Designing an antibody Fv against a bacterial ABM domain-containing protein

The target is an ABM domain-containing protein from bacteria: MSQFAIFVTIKLKPGNTDAFRALILENAEAAIRDEEVCQQFQVLNDESDPDTFFFYEVYTDAAGLDKHRETPHYQKYIAASDAMIADRNIQRCTLDAVNLKG

The starting Fv, numbered sequentially along each chain, is: VH: QVQLVQSGAEVKKPGASVKVSCKASGYTFTDAFIHWVRQAPGQGLEWMGYIITAVSFTKYHQNFKDRVTMTRDTSISTAYMELSRLRSDDTAVYYCARQDLKPDSNNALDYWGQGTTVTVSS VL: DIVMSQSPSSLSASVGDRVTITCKSSQSLYYSLDKENYLAWYQQKPGKSPKLLIYWASDLESGVPDRFSGSGSGTDFTLTISSLQPEDFATYYCQQVYNNFTFGQGTKLEIK

Every structure and binding effect described here is computed, not measured.

What happens if the starting design takes heavy Phe33Leu, heavy Lys59Ala and light Leu33Ile? Computed binding goes down. Originally, heavy Phe33 rests against target Met84, light Leu33 meets target Lys11 and Ala86, and heavy Lys59 only grazes target Gly15. A smaller side chain and a differently branched one may fit these spots less closely, but the variant cannot be placed reliably on the target, so its contacts are unknown.

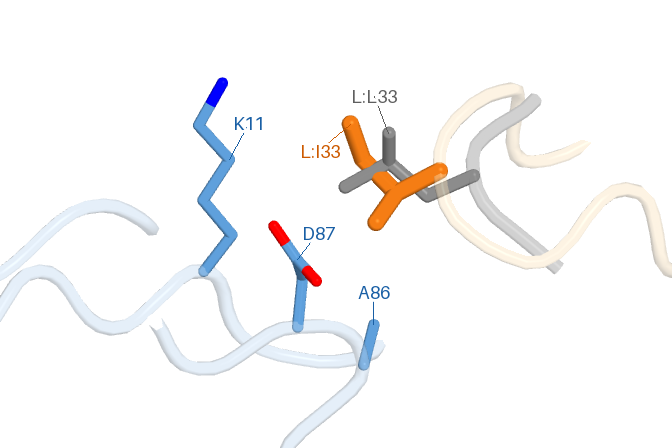
Light Leu33Ile, with the old side chain in gray, the new one in orange and target Lys11, Ala86 and Asp87 in blue. Here and below, any dashes link polar atoms that lie close in one sampled model; some don't hold up in repeat predictions, and the text doesn't count them.

How does the start respond to heavy Ser105Ile with light Leu33Phe? The pair is predicted to be strongly deleterious. Heavy Ser105, in CDR-H3, lies against target Ala83 and hydrogen-bonds through its backbone to target Lys13. Both replacements add bulk where the partners already touch, so crowding is plausible, although there is no dependable model of the new complex to confirm it.

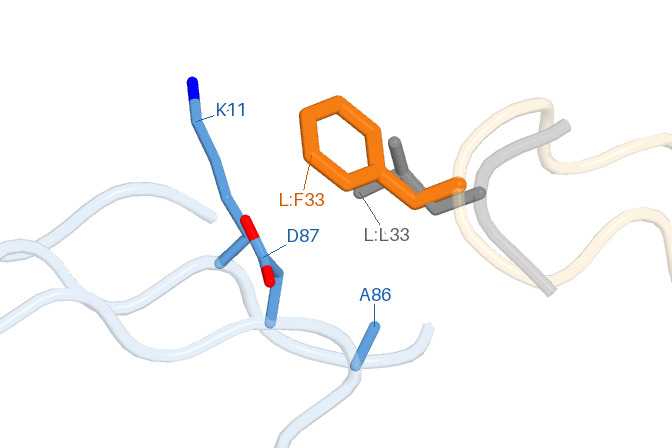
Light Leu33Phe beside target Lys11, Ala86 and Asp87.

What about heavy Val55Asp, heavy Asn107Ser and light Tyr38Arg? This variant comes out far behind the start in the prediction, with no settled binding position. Heavy Val55 normally touches target Leu23 and Lys76, while light Tyr38 leans on target Pro14, which heavy Asn107 just brushes. Placing charges against leucine and proline probably means shedding water with little in return.

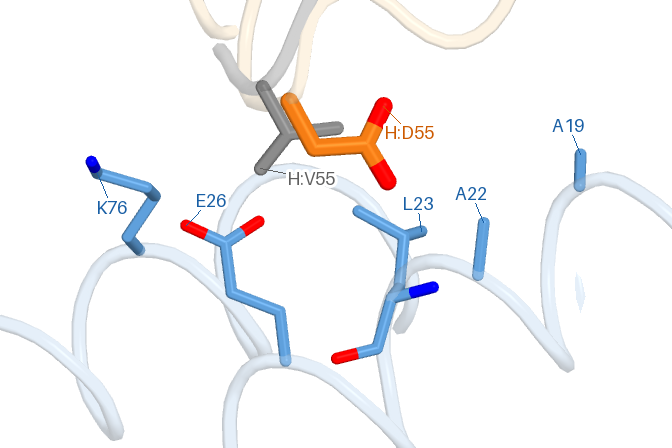
Heavy Val55Asp, laid onto the earlier design's pose, near target Ala22, Leu23, Glu26 and Lys76.

Where do heavy Phe33Arg, heavy Ile52Trp and light Asn99Tyr lead? The modelled interaction gets much weaker. In the start, heavy Phe33 and Ile52 make nonpolar contacts with target Met84 and Ala19 respectively, and light Asn99 hardly reaches target Gly15. The new arrangement is uncertain, but arginine may be too polar for this helical surface and tryptophan too large.

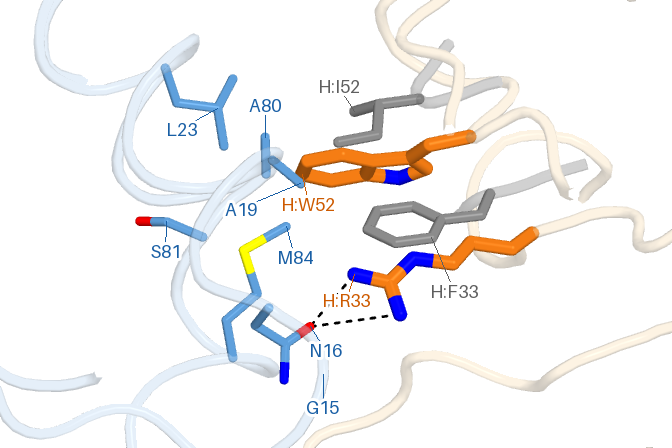
Heavy Ile52Trp and Phe33Arg among target residues including Ala19, Leu23 and Met84.

What is the effect of heavy Ser105Trp, light Tyr31Met and light Tyr38Asp? Computed binding goes down sharply, and no trustworthy complex emerges. Light Tyr31, in CDR-L1, ordinarily lies along target Leu12, Lys13 and Pro14 and hydrogen-bonds to the backbone of that leucine. Methionine has no hydroxyl to offer, and the two light replacements together strip two rings from around target Pro14. Either loss could matter, as could the bulk of heavy Trp105.

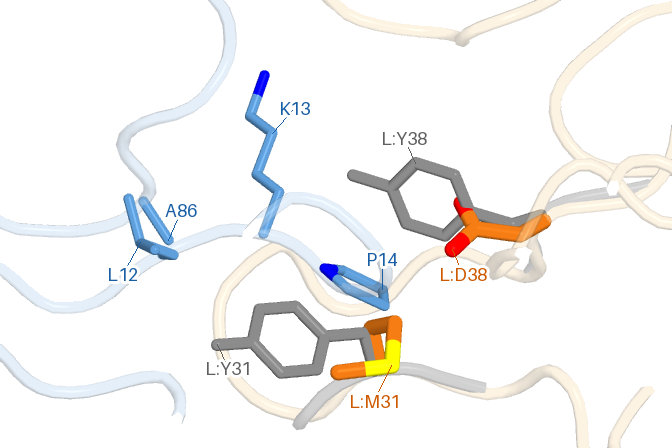
Light Tyr31Met and Tyr38Asp, superimposed on the earlier pose, with target Leu12, Lys13 and Pro14.

How do heavy Val55Ile, heavy Phe57Tyr and light Leu60Arg fare? They are predicted to be deleterious relative to the start. Heavy Phe57, in CDR-H2, covers target Asp18, Ala19 and Ala22, whereas light Leu60 has no lasting contact. The extra methyl and hydroxyl on the heavy chain might disturb the fit against this helix. With the variant's placement unresolved, an indirect effect of the arginine is also possible.

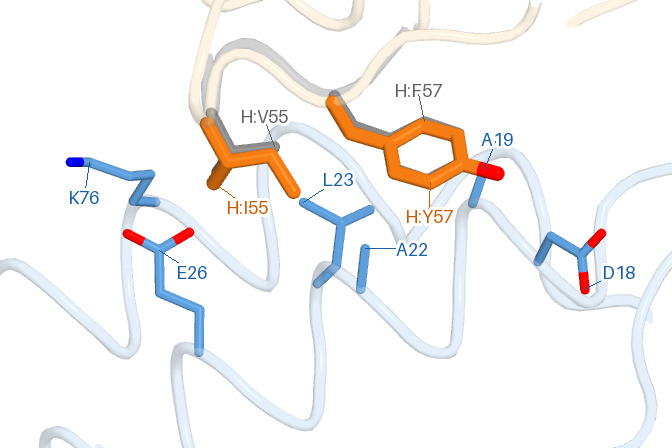
Heavy Val55Ile and Phe57Tyr with target Asp18, Ala19, Ala22, Leu23, Glu26 and Lys76.

What follows from light Tyr31Arg and light Asp34Lys? The prediction puts this variant far behind the start and leaves its contacts undefined. It gives up the tyrosine that bonds to the backbone of target Leu12 and reverses the charge of light Asp34, which sits at the fringe of target Lys13. Two new positive charges near that lysine may add repulsion to the loss of the ring.

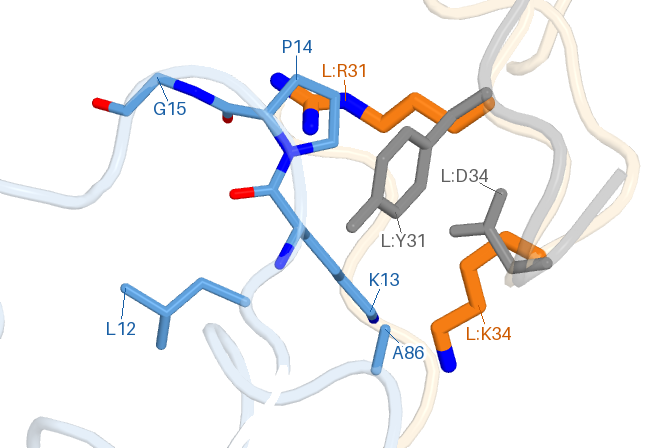
Light Tyr31Arg and Asp34Lys, overlaid on the earlier pose, near target Leu12, Lys13 and Pro14.

And if the replacements are heavy Asn107Ser, light Leu33Ser and light Tyr98Phe? The modelled interaction becomes much weaker, with no clear docking geometry. Light Tyr98, in CDR-L3, starts out touching target Pro14 and sharing a backbone-to-backbone hydrogen bond with target Gly15. Phenylalanine could in principle keep both. Serine, however, is unlikely to cover target Lys11 and Ala86 as light Leu33 does, though the three effects cannot be separated.

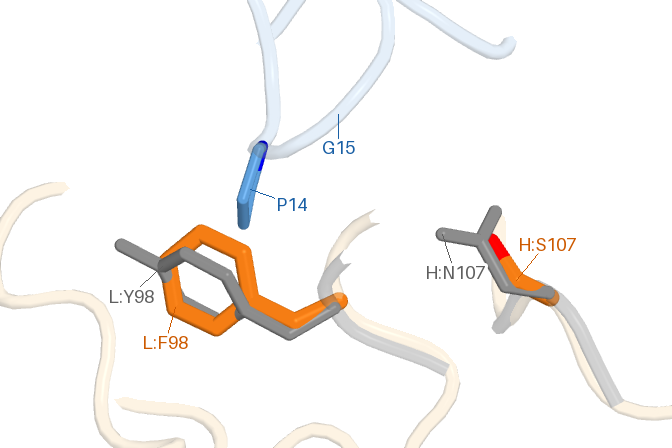
Light Tyr98Phe and heavy Asn107Ser, placed on the earlier pose, beside target Pro14 and Gly15.

What do heavy Tyr50Val and light Tyr38Val do together? Computed binding falls far below that of the start. Heavy Tyr50 only skims target Gly15 and Ala19, but light Tyr38 sits against target Pro14. Aromatic rings pair well with proline, and valine may be too short to stand in. This remains an inference, because the variant's position on the target is uncertain.

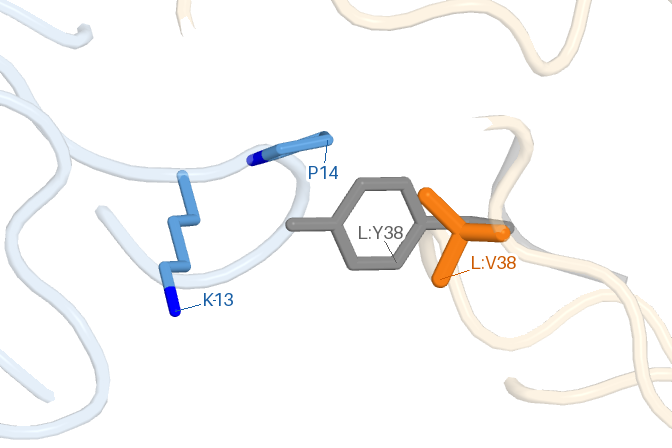
Light Tyr38Val, laid onto the earlier pose, next to target Lys13 and Pro14.

How does heavy Phe57Glu with heavy Asn107Arg compare with the start? It is predicted to be strongly deleterious. The ring over target Asp18, Ala19 and Ala22 gives way to an acid, and a long, positive side chain replaces the asparagine near target Pro14. Like charges on target Asp18 and Lys13 could oppose the new residues, but there is no reliable structure to show whether either does.

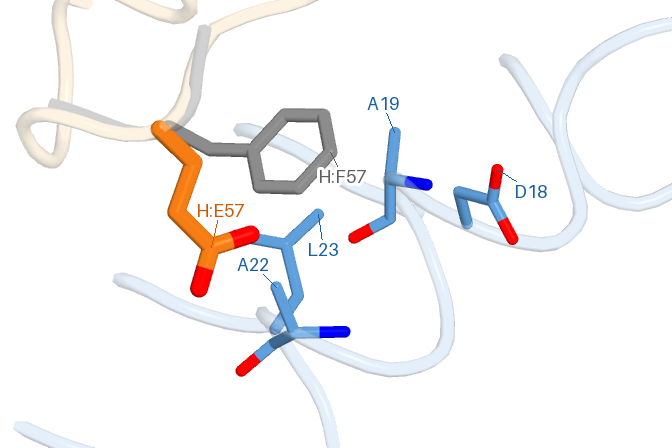
Heavy Phe57Glu, superimposed on the earlier pose, with target Asp18, Ala19, Ala22 and Leu23.

What comes of heavy Asp31Ile and heavy Ile52Leu? The modelled interaction gets stronger, and this variant becomes the best design so far. Heavy Ile31, in CDR-H1, settles against target Ala79, which the aspartate scarcely reaches. Heavy Leu52 keeps the contact with target Ala19 and adds target Leu23 and Met84.

Nearby, heavy Phe33 gains target Ala19, heavy Leu101 gains target Met84, and the backbone of heavy Ala54 hydrogen-bonds to target Lys76, which heavy Val55 no longer touches. Fuller nonpolar coverage of the helices probably explains the gain, though neither replacement is tested alone. Both are carried forward.

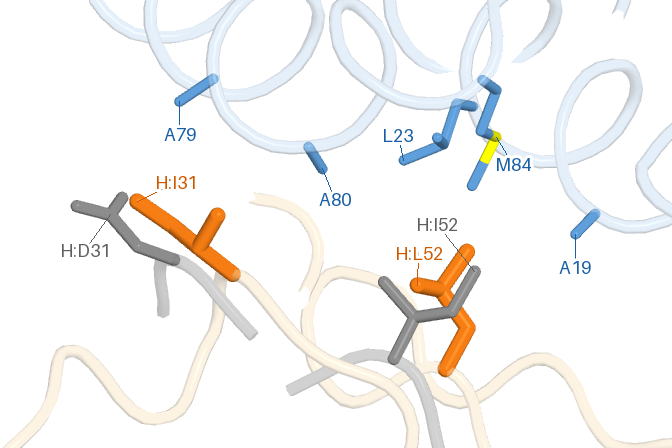
Heavy Ile52Leu and Asp31Ile with target Ala19, Leu23, Ala79, Ala80 and Met84.

On this new background, what happens with heavy Phe57Glu and heavy Asn107Phe? Computed binding goes up greatly, so both join the best design so far. Heavy Asn107, which by now hydrogen-bonds to the backbone of target Pro14, is exchanged for a ring that meets target Lys13, Asn16 and Ala83. Heavy Glu57 retains only target Ala22. Light Tyr31 also stops nestling against target Leu12, and light Tyr98 loses its backbone bond to target Gly15.

The new ring's contacts may outweigh these losses, but its effect is not isolated. Heavy Phe57Glu also appears in the poorly ranked variant with heavy Arg107, a reminder that a combined result is no verdict on each replacement.

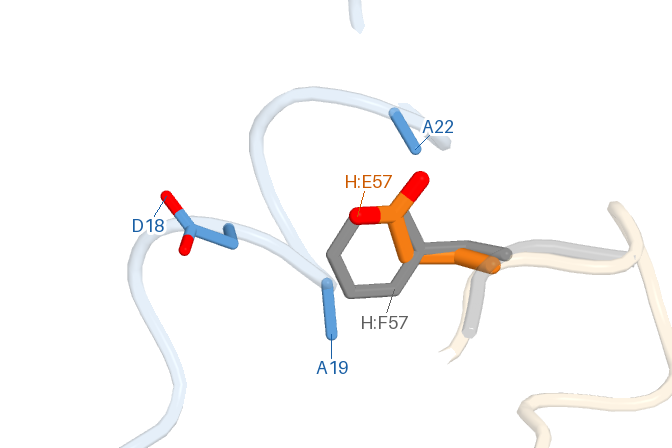
Heavy Phe57Glu beside target Asp18, Ala19 and Ala22.

What do light Lys35Glu and light Asn99Asp bring about? They are predicted to be roughly neutral and are not kept. Light position 35 has no persistent contact with either side chain, and light position 99 stays at the margin of target Gly15. These peripheral sites seem to tolerate added negative charge, at least as a pair.

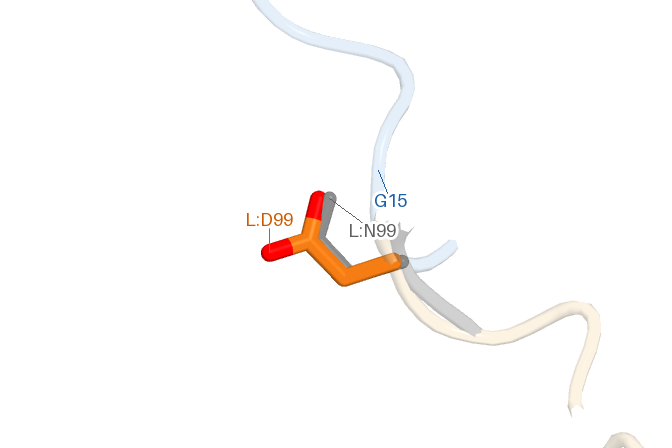
Light Asn99Asp near target Gly15.

How does the best design so far take heavy Leu52Met and heavy Ala54Val? The variant comes out far behind in the prediction and has no well-defined bound arrangement. Flexible methionine may fill the space among target Ala19, Leu23 and Met84 less snugly than leucine. Valine still has the backbone that heavy Ala54 uses to bond to target Lys76, but its branching could push the loop out of position.

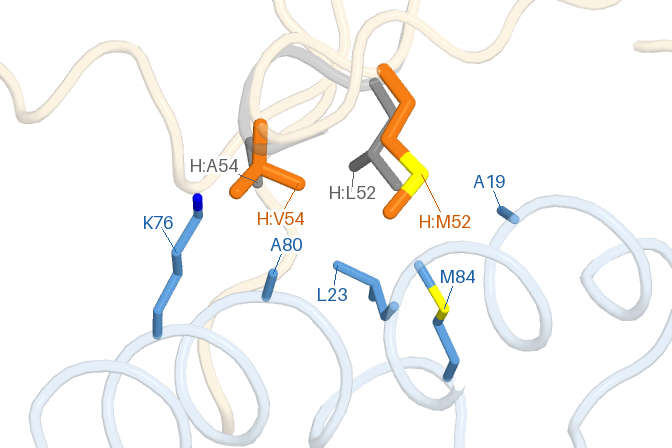
Heavy Leu52Met and Ala54Val with target Ala19, Leu23, Lys76, Ala80 and Met84.

What about two tryptophans, heavy Phe33Trp and heavy Leu52Trp? Computed binding drops steeply from the best design so far. Heavy Phe33 and Leu52 both already press on target Ala19 and Met84, so two larger side chains would probably compete for the same space. The model is too uncertain to show where they end up.

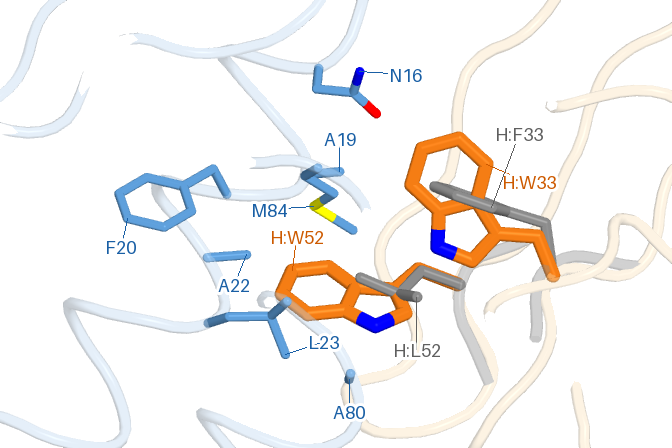
Heavy Leu52Trp and Phe33Trp, overlaid on the earlier pose, among target residues including Ala19, Leu23 and Met84.

Where do heavy Glu57Phe, heavy Lys102Gly and heavy Phe107His leave the design? The combination is predicted to be beneficial, and all three enter the best design so far. Restored heavy Phe57 again spans target Asp18, Ala19 and Ala22. Heavy His107 keeps target Lys13 but lets go of target Asn16 and Ala83, while heavy position 102 remains only faintly in touch with target Ala83.

A ring plausibly suits the two helical alanines better than glutamate does, and it avoids an acid beside target Asp18. Glycine might also alter the shape of CDR-H3, so the credit cannot be assigned to one replacement.

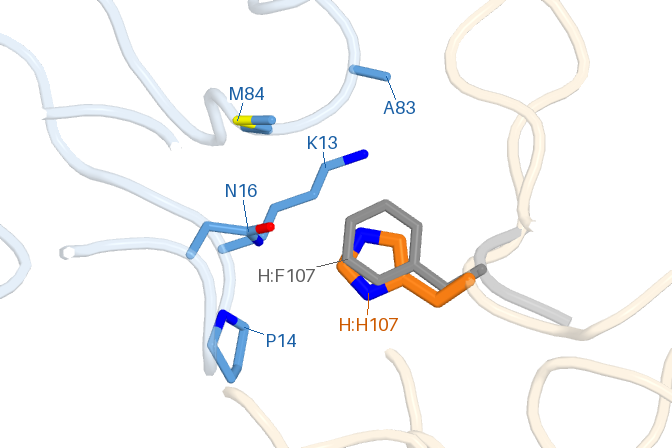
Heavy Phe107His with target Lys13, Pro14, Asn16, Ala83 and Met84.

What results from heavy Ile31Val with light Tyr31Lys? The modelled interaction gets weaker, and the best design so far stands. Heavy Val31 still touches target Ala79. Light Lys31 keeps target Pro14 and forms a salt bridge with target Asp51, but loses the contact with target Lys13 and the hydrogen bond to the backbone of target Leu12. The salt bridge apparently does not repay these losses, although the smaller valine may contribute too.

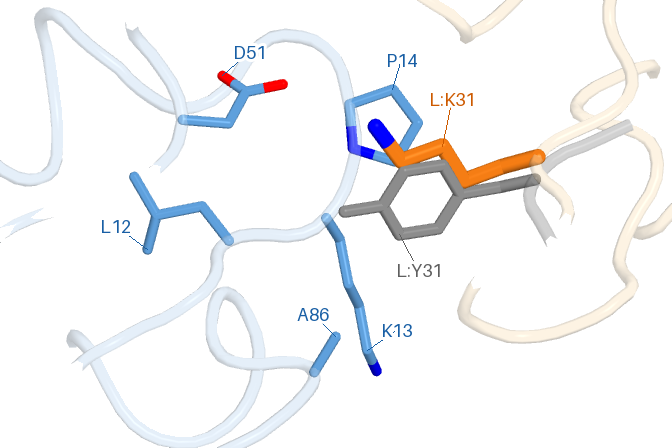
Light Tyr31Lys with target Leu12, Lys13, Pro14, Asp51 and Ala86.

How do heavy Leu52Phe and light Tyr31Gln perform? They come out far behind the best design so far in the prediction. Heavy Phe52 retains target Ala19, Leu23 and Met84 and adds target Ala80, while light Gln31 holds only target Pro14. Losing the tyrosine's hydrogen bond and its contact with target Lys13 is again a likely cost. The phenylalanine may also strain the fit, since touching more residues need not mean fitting better.

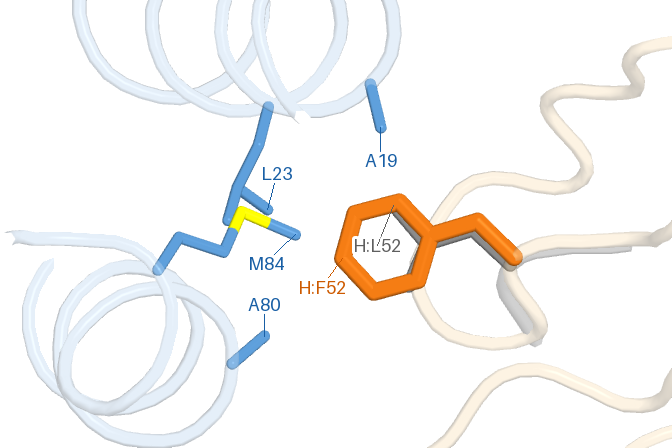
Heavy Leu52Phe amid target Ala19, Leu23, Ala80 and Met84.

The best design overall carries heavy Asp31Ile, Ile52Leu, Lys102Gly and Asn107His, with the light chain unchanged. It comes out far ahead of the start in the prediction, and its interface is modelled with confidence. Its sequence is: VH: QVQLVQSGAEVKKPGASVKVSCKASGYTFTIAFIHWVRQAPGQGLEWMGYILTAVSFTKYHQNFKDRVTMTRDTSISTAYMELSRLRSDDTAVYYCARQDLGPDSNHALDYWGQGTTVTVSS VL: DIVMSQSPSSLSASVGDRVTITCKSSQSLYYSLDKENYLAWYQQKPGKSPKLLIYWASDLESGVPDRFSGSGSGTDFTLTISSLQPEDFATYYCQQVYNNFTFGQGTKLEIK

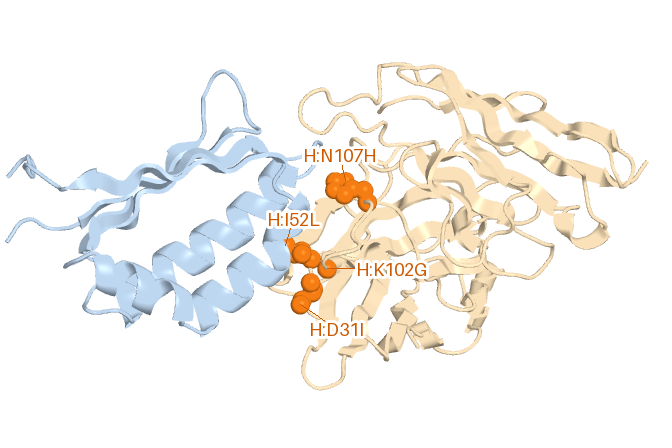
The whole final complex, with the target in pale blue, the binder in pale orange and side chains that differ from the start as orange spheres.

On the target's helices, the predictions favor closely fitted nonpolar side chains: heavy Ile31 on target Ala79, heavy Leu52 among target Ala19, Leu23 and Met84, and heavy Phe33 and Leu101 converging on that same methionine. Heavy Val55 and Phe57 extend the cover around target Ala22, and small heavy Ala54 offers its backbone to target Lys76.

Around the target's Lys13 and Pro14 loop, the predictions favor rings. Light Tyr31, Tyr38 and Tyr98 surround the proline, with light Tyr31 also bonding to the backbone of target Leu12, and histidine or phenylalanine at heavy 107 lies against the lysine. Light Leu33 covers target Lys11 and Ala86 alongside.

Because the replacements all come in groups, the cautions are inferences. The predictions argue against giving up light Tyr31 or Tyr38, reshaping light Leu33, putting large aromatics at heavy 52 or bulk at heavy 105, and placing charge at heavy 33 or 55. Charge appears easier to accommodate at the rim, at light 35 and 99.